# Nanobody swaps against an FLZ-type domain-containing protein

Target, an FLZ-type domain-containing protein from Bacillaceae: MFVNQKIQKTPIYLVDKEKKESNGHFVQPLLLIEMSGIAGLYNPVSKYIGVVCTTRKELEQRLLSKNLHIKAIPEEQYRFCNSCSEFMQEGYYFETDDSTYCSRDCVDKKVGWKKYLHLYNSGLAFWTTWYNA

Starting nanobody, numbered sequentially along its chain: QVQLVESGGGLVQAGGSLRLSCAASGRTSSIDVYGWFRQAPGKEREFVAVVNNRGGDTDYAHSVKGRFTISRDNAKNTVYLQMNSLKPEDTAVYYCAVIVLVRGSDFEQYWGQGTQVTVSS

The predicted pose of the binder on its target:
């Protein structure tokens, strides 16, 4: 039995102030996870939660002591997969219902790959990116 | 589904020590964070200590820092809270909590039933 399932997820970049003016370098997106009395940074690639604290403020203070701060990712620059809920900044987009998927497997599970190909040939579904929006 | 059972609570005199245990069962391979919280009568539940699953990244409430230590036994799926130099204000019900990755980037939080710690002067 579990209590309290309200978990807030905020996609963020960590910004190193010593490198803040560097255009074009890759920055790994993280998810700021906040729930009852715990805040942490989740890396969706490594599946690891680091920097665990009681609150976002405490977490931000620990990051600041390491010359890092949080920059929220604009909502137009990411999606969550409609099949598996994975964070993504590029993927399959369907104009028909505005749905998005992170992989062919997720498309196949929810839509079907043959239907995707039909929609693709009609210009109604395609792979795209959101991180440059 | 993760179930948590706390143990090790009891009555102890001020200045004493106590070690709490929290045994996790169920889908424990998905646990990413373990935490201890406490609630004294008439007060809100407050954070005590937290540790992540992989590397011992820890944090403590200021009121317990230097006196309490959170640790894990990977083989037993158990988290511990070593409480030293106990004070009457540490009297509370102590709860274990975990954060579990369910799928994708979705998380759930589970709580134990609590164990009573009473520190007499």
């Amino acid at each position: 039995m579990f209590v309290n399932q309200k978990i807030q997820k905020t996609p963020i970049y960590l910004v190193d102030k010593e490198k803040k003016e560097s255009n074009g370098h890759f920055v790994q997106p993280l998810l700021l996870i906040e729930m009852s009395g715990i805040a942490g940074l989740y890396n969706p690639v490594s599946k690891y939660i680091g920097v665990v604290c009681t609150t976002r403020k405490e977490l931000e203070q620990r990051l600041l002591s390491k010359n890092l701060h949080i920059k929220a990712i604009p909502e137009e620059q990411y999606r969550f997969c409609n099949s598996c809920s994975e964070f993504m900044q590029e993927g399959y987009y369907f104009e028909t219902d505005d749905s998005t998927y992170c992989s062919r497997d997720c498309v196949d599970k929810k839509v079907g790959w043959k239907k995707y190909l039909h929609l693709y040939n009609s210009g109604l579904a395609f792979w795209t990116t959101w991180y440059n929006a | 589904q993760v179930q948590l059972v706390e143990s090790g609570g009891g009555l102890v005199q001020a200045g004493g020590s106590l070690r709490l245990s929290c045994a996790a069962s169920g889908r424990t391979s998905s646990i990413d964070v373990y935490g201890w919280f406490r609630q004294a009568p008439g007060k809100e539940r407050e954070f005590v200590a937290v540790v992540n699953n992989r590397g011992g990244d820890t944090d403590y409430a200021h009121s317990v820092k230097g006196r309490f230590t959170i640790s894990r036994d990977n083989a037993k799926n158990t988290v511990y809270l070593q409480m030293n130099s106990l004070k009457p204000e540490d009297t509370a019900v102590y709860y274990c909590a975990v954060i579990v990755l369910v799928r994708g980037s979705d998380f759930e939080q589970y709580w134990g039933q609590g164990t009573q710690v009473t520190v007499s002067s």

All structures and binding effects here are computed, not measured, and may be mistaken.

## Asparagine in place of Asp57, tyrosine in place of Phe107

How does this pair of CDR2 and CDR3 swaps fare?

Result: It is predicted to be severely damaging. In the parent, Asp57 forms a salt bridge with target Arg62, and Phe107 nestles among target Ile7, Ile33, Tyr42 and Ile49. The mutant cannot be placed reliably, so either the lost charge or the added hydroxyl could be responsible.

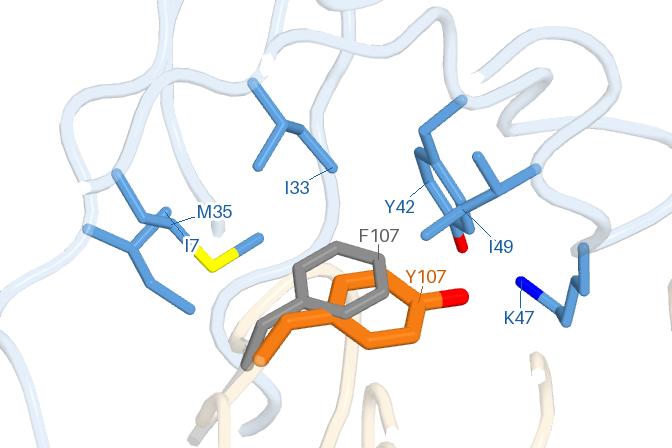
Tyrosine (orange) in place of Phe107 (gray), with target residues including Ile7, Ile33, Tyr42 and Ile49 (blue). Dashes in these pictures mark polar contacts in a single prediction; the description keeps to bonds found in a majority of the models.

## Leucine in place of Phe107

What happens with an aliphatic side chain here?

Result: Binding is predicted to weaken. No dependable pose emerges, but leucine is probably too small to fill the hydrophobic patch that the ring covers.

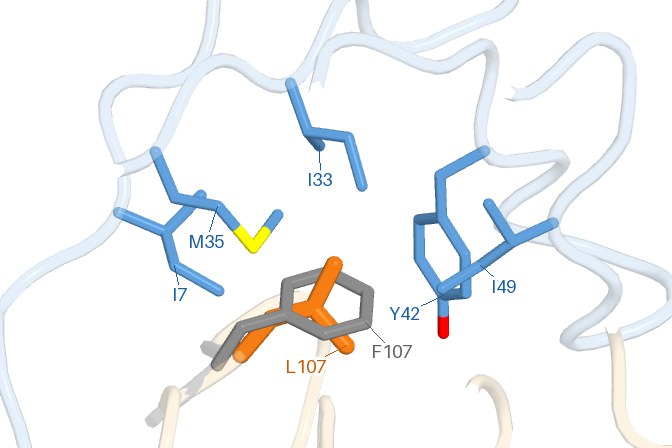
Leucine in place of Phe107, with target Ile7, Ile33, Tyr42 and Ile49.

## Asparagine in place of Asp32

What does turning this CDR1 acid into an amide do?

Result: The swap is predicted to be advantageous, and the mutant becomes the parent. Both residues rest against target Ile49, but asparagine also hydrogen-bonds to its backbone, the likely source of the gain.

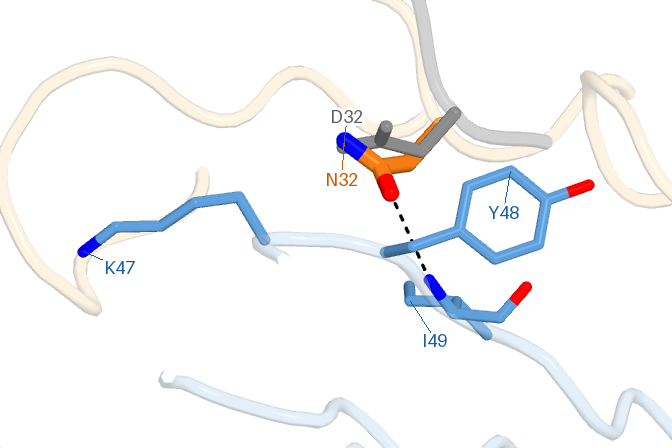
Asparagine in place of Asp32, with target Lys47, Tyr48 and Ile49.

## Asparagine in place of Ser105, phenylalanine in place of Asp106

How does CDR3 respond to these neighboring swaps?

Result: Predicted binding weakens sharply. The parent's Ser105 hydrogen-bonds with target Lys9, Ser85, Glu86 and Phe87, while Asp106 pairs with the charge of Lys9 and bonds to Ser85. Phenylalanine's side chain can do neither, though without a trustworthy pose the blame cannot be divided.

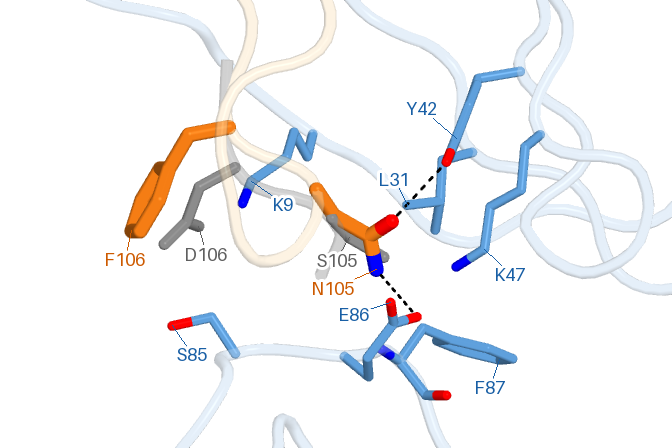
Asparagine and phenylalanine in place of Ser105 and Asp106, with target Lys9, Ser85, Glu86 and Phe87.

## Asparagine in place of Asp106

What if this residue keeps its size but loses its charge?

Result: The swap is predicted to be tolerated, and the parent stays. A hydrogen bond replaces the salt bridge to target Lys9, and binder residues 105 and 106 lose their bonds to target Ser85. The charge appears dispensable.

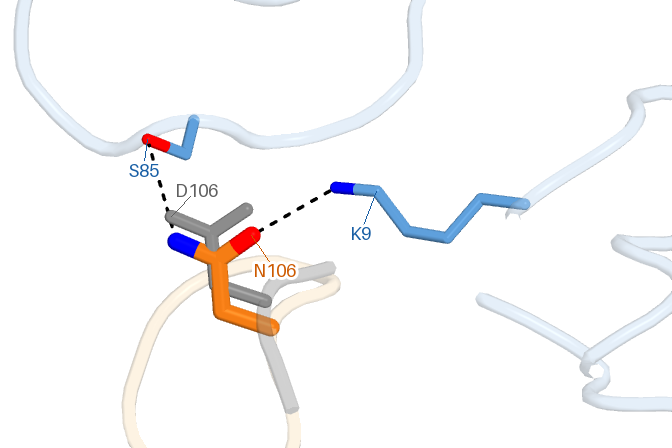
Asparagine in place of Asp106, with target Lys9 and Ser85.

## Tyrosine in place of Val33

How does an aromatic ring fare at this CDR1 position?

Result: It is predicted to be highly damaging. Valine sits against target Ile49 and Val52. The mutant has no reliable pose; plausibly, the ring lacks room.

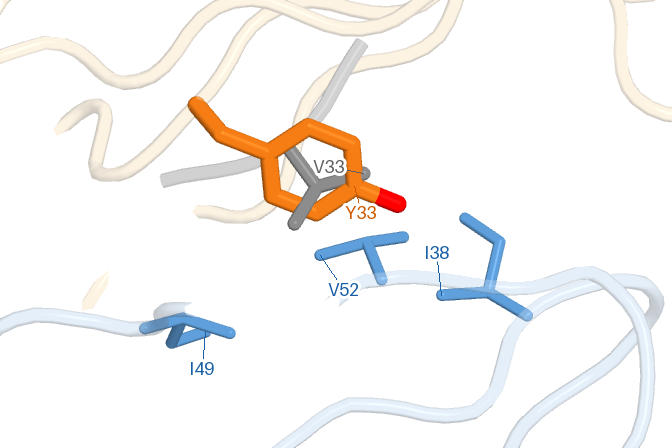
Tyrosine in place of Val33, with target Ile38, Ile49 and Val52.

## Leucine in place of Ile99

What comes of moving a side-chain branch in CDR3?

Result: Leucine is predicted to strengthen binding and is carried forward. Isoleucine touches target Met35 and Ile38, whereas leucine touches only Met35, so the contacts do not explain the gain.

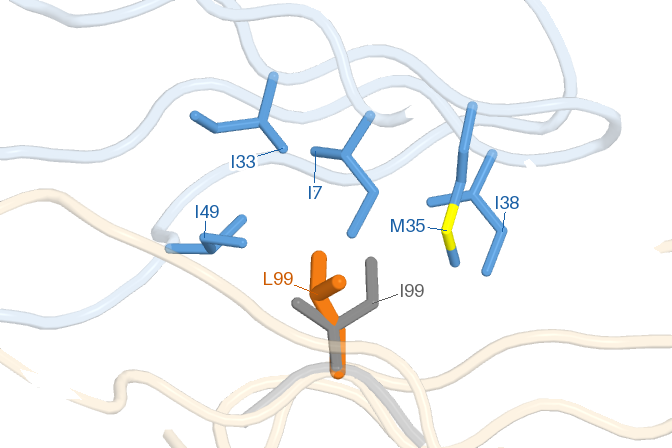
Leucine in place of Ile99, with target Met35, Ile38 and Ile49.

## Aspartate in place of Gln109

What does a negative charge do late in CDR3?

Result: Predicted binding is essentially unchanged, and the swap is not kept. Aspartate lies against target Met35 as glutamine does, suggesting that this contact needs no amide.

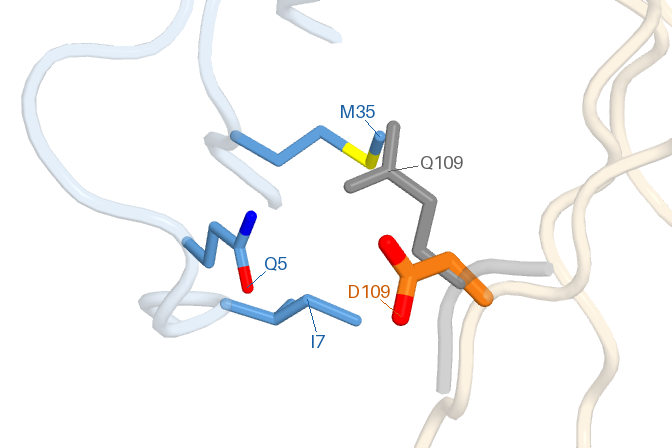
Aspartate in place of Gln109, with target Gln5, Ile7 and Met35.

## Valine in place of Asn32, isoleucine in place of Asn52

What if these CDR1 and CDR2 residues become hydrophobic?

Result: The pair is predicted to be damaging. The asparagines hydrogen-bond to the target backbone, Asn32 at Ile49 and Asn52 at Ile49 and Gly50. Their replacements still touch this strand, but hydrocarbon side chains cannot form such bonds. Binder Asp57 also loses its hold on target Val52. The strand seems to favor polar partners.

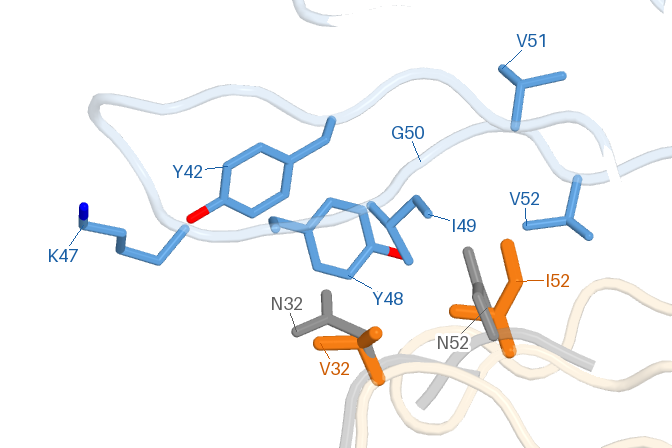
Valine and isoleucine in place of Asn32 and Asn52, with target Ile49, Gly50 and Val52.

## Proline in place of Leu101, threonine in place of Ser105

How do these CDR3 swaps fare together?

Result: They are predicted to weaken binding greatly. Leucine leans on target Tyr42 and Lys47, while proline only grazes Tyr42 and may constrain the loop. Threonine gives up hydrogen bonds to target Glu86 and Phe87 but packs against Leu31 and Phe87. This mutant alone cannot separate the effects.

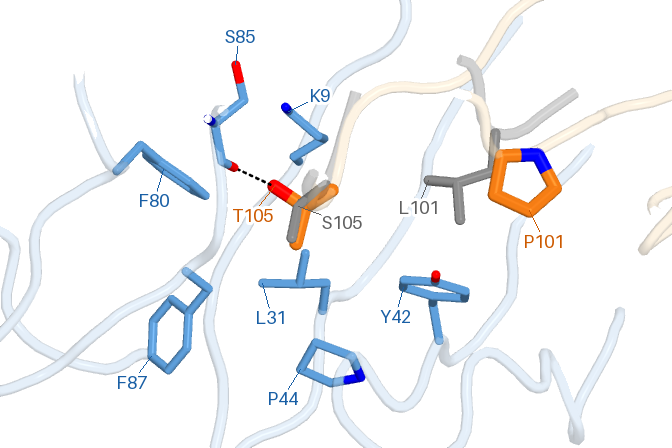
Proline and threonine in place of Leu101 and Ser105, with target Leu31, Tyr42 and Phe87.

## Valine in place of Gln109

What does a small hydrophobic residue do here?

Result: Valine is predicted to be tolerated, leaving the parent in place. It keeps contact with target Met35 and adds Gln5 and Ile7, while binder Asn52 loses its bond to target Gly50. Extra contacts need not bring a net gain.

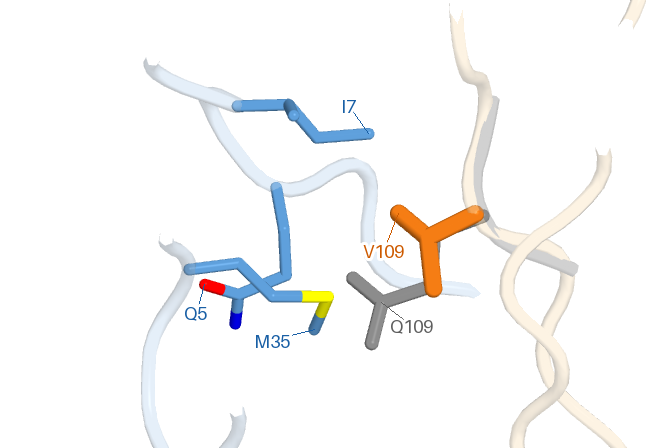
Valine in place of Gln109, with target Gln5, Ile7 and Met35.

## Isoleucine in place of Leu99, arginine in place of Gly104

What follows when a reversion accompanies a new CDR3 side chain?

Result: Predicted binding weakens. Isoleucine touches target Ile38 and Ile49 as well as Met35, yet is already the less favored residue on its own. Arginine packs against target Cys84 and Glu86 but loses glycine's backbone bond to Cys84; its share of the decline is uncertain.

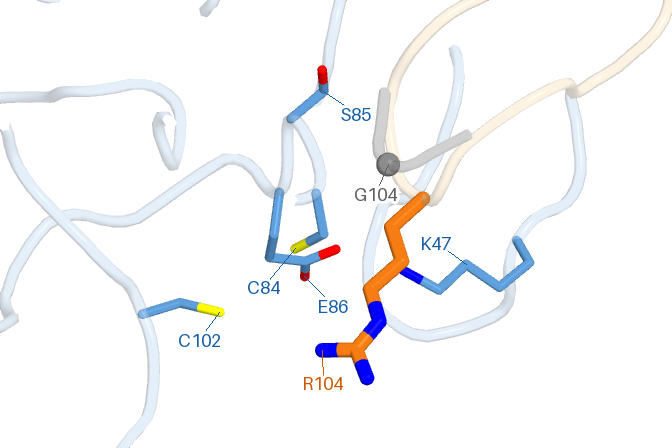
Arginine in place of Gly104, with target Cys84, Ser85 and Glu86.

## Serine in place of Asn53, threonine in place of Ser105

How does threonine fare alongside a CDR2 swap?

Result: The combination is predicted to be advantageous, and both swaps enter the parent. Asn53 has no steady contact, and Ser53 merely brushes target Tyr48. Threonine, with its extra methyl group, packs among target Leu31, Phe80, Glu86 and Phe87 while hydrogen-bonding to Lys9 and Ser85. Neither swap is isolated, but threonine looks the likelier contributor, which casts suspicion on proline in the earlier pairing.

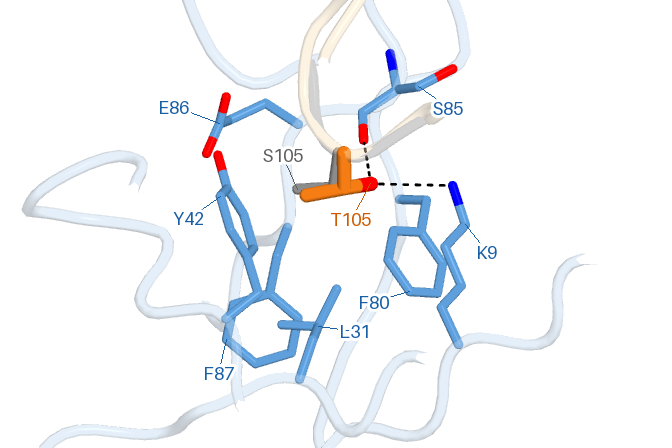
Threonine in place of Ser105, with target Lys9, Leu31, Phe80 and Phe87.

## Serine in place of Thr58, leucine in place of Phe107

What do smaller residues do at these CDR2 and CDR3 sites?

Result: The predicted damage is large. Binder residue 58 hardly meets the target in either form. Leucine keeps target Ile33 but loses Ile7, Tyr42 and Ile49, making it the probable cause, in line with its effect alone.

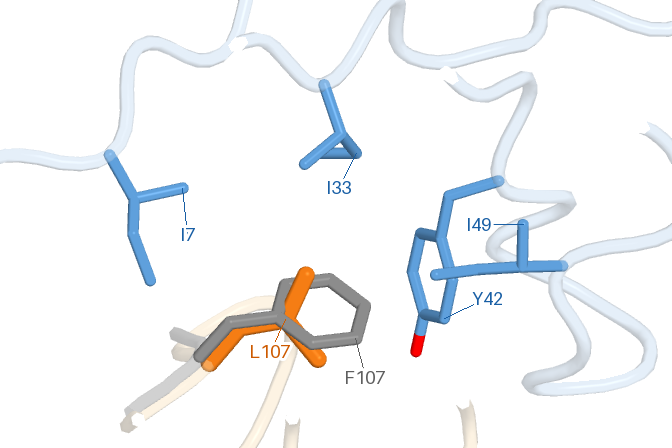
Leucine in place of Phe107, with target Ile7, Ile33, Tyr42 and Ile49.

## Methionine in place of Asp57, tyrosine in place of Phe107

How does tyrosine fare with this different partner?

Result: Binding is predicted to weaken greatly. Methionine touches target Val51 and Arg62 but forfeits the Arg62 salt bridge and the Val52 backbone bond. Binder Asn32 and Asn52 also lose bonds to that strand. Tyrosine retains phenylalanine's contacts, although burying its hydroxyl may be costly, so either swap could matter.

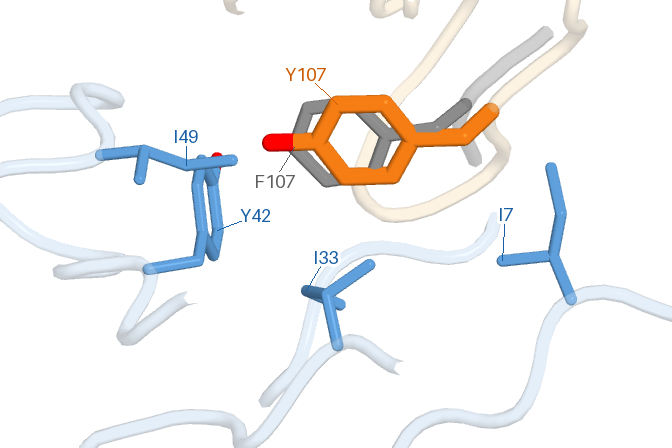
Tyrosine in place of Phe107, with target Ile7, Ile33, Tyr42 and Ile49.

## Tyrosine in place of Val51

What does a larger residue do at this position in the binder's CDR2?

Result: It is predicted to be damaging. Valine only skims target Val52, and tyrosine makes no lasting contact. Binder Asn32, Phe47 and Val50 lose interactions with target Ile49, Gly37 and Ile38 respectively, suggesting that the bulk shifts the binding surface indirectly.

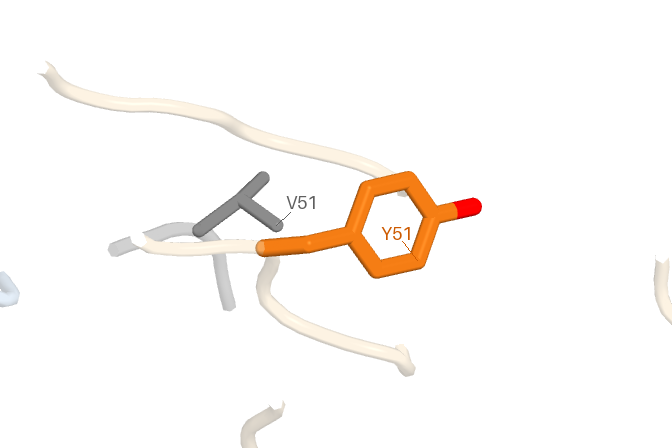
Tyrosine in place of binder Val51, with no target residue near enough to draw.

## Arginine in place of Asn52

How does a long, positive side chain fare in CDR2?

Result: Arginine is predicted to weaken binding. It preserves the backbone bonds to target Ile49 and Gly50 and reaches Tyr48. However, binder Asn32 and Asp57 lose their bonds to the target backbone, and Arg54 stops packing against Tyr48, perhaps because the longer chain displaces its neighbors.

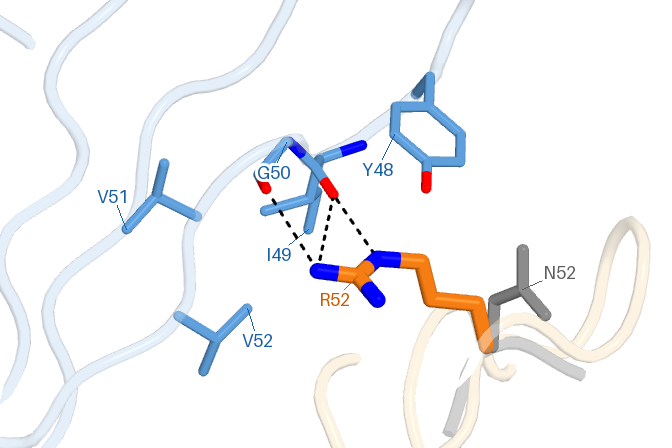
Arginine in place of Asn52, with the old binder overlaid on the new pose and target Tyr48, Ile49 and Gly50.

## Glutamate in place of Asn32

What happens with a longer, acidic residue in CDR1?

Result: Glutamate is predicted to be tolerated but is not adopted. Like asparagine, it touches target Ile49 and bonds to its backbone. The starting aspartate lacks that bond, which therefore seems to matter more than charge.

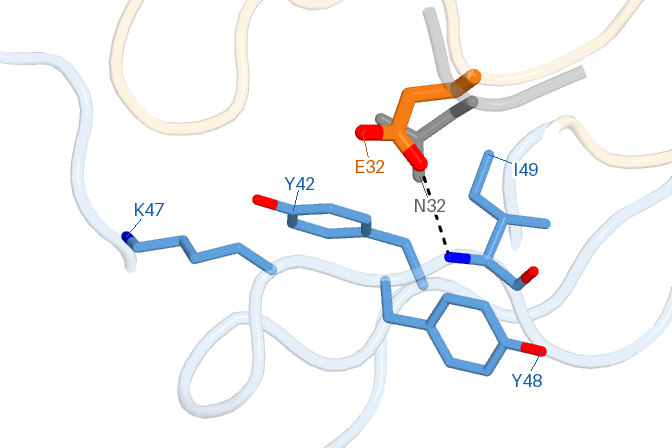
Glutamate in place of Asn32, with target Lys47, Tyr48 and Ile49.

## What the predictions favor

The best design carries Asn32, Ser53, Leu99 and Thr105: QVQLVESGGGLVQAGGSLRLSCAASGRTSSINVYGWFRQAPGKEREFVAVVNSRGGDTDYAHSVKGRFTISRDNAKNTVYLQMNSLKPEDTAVYYCAVLVLVRGTDFEQYWGQGTQVTVSS

It is predicted to bind far better than the start, with moderate confidence in the modelled interface.

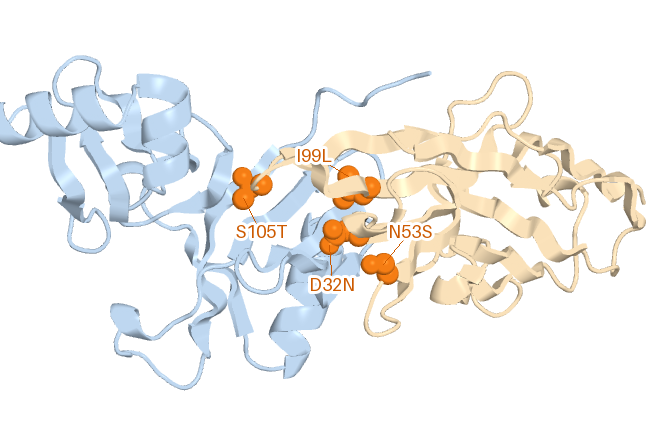
The final complex, with the target pale blue, the binder pale orange and side chains that differ from the start as orange spheres.

Along the target strand from Ile49 to Val52, the predictions favor hydrogen-bonding side chains: asparagine or glutamate at binder position 32, asparagine at 52, and aspartate at 57, which also pairs with target Arg62. Valine suits binder positions 33 and 51.

In CDR3, they favor Phe107 on the target's hydrophobic patch, Leu99 against target Met35, and Thr105, which combines packing with hydrogen bonds and is favored together with Ser53. Position 106 accepts aspartate or asparagine, and 109 is permissive.

They argue against bulk at binder positions 33, 51 and 52, and against shrinking Phe107. On the less certain evidence of paired swaps, they also disfavor hydrophobic replacements for the polar anchors, proline at 101, arginine at 104 and tyrosine at 107.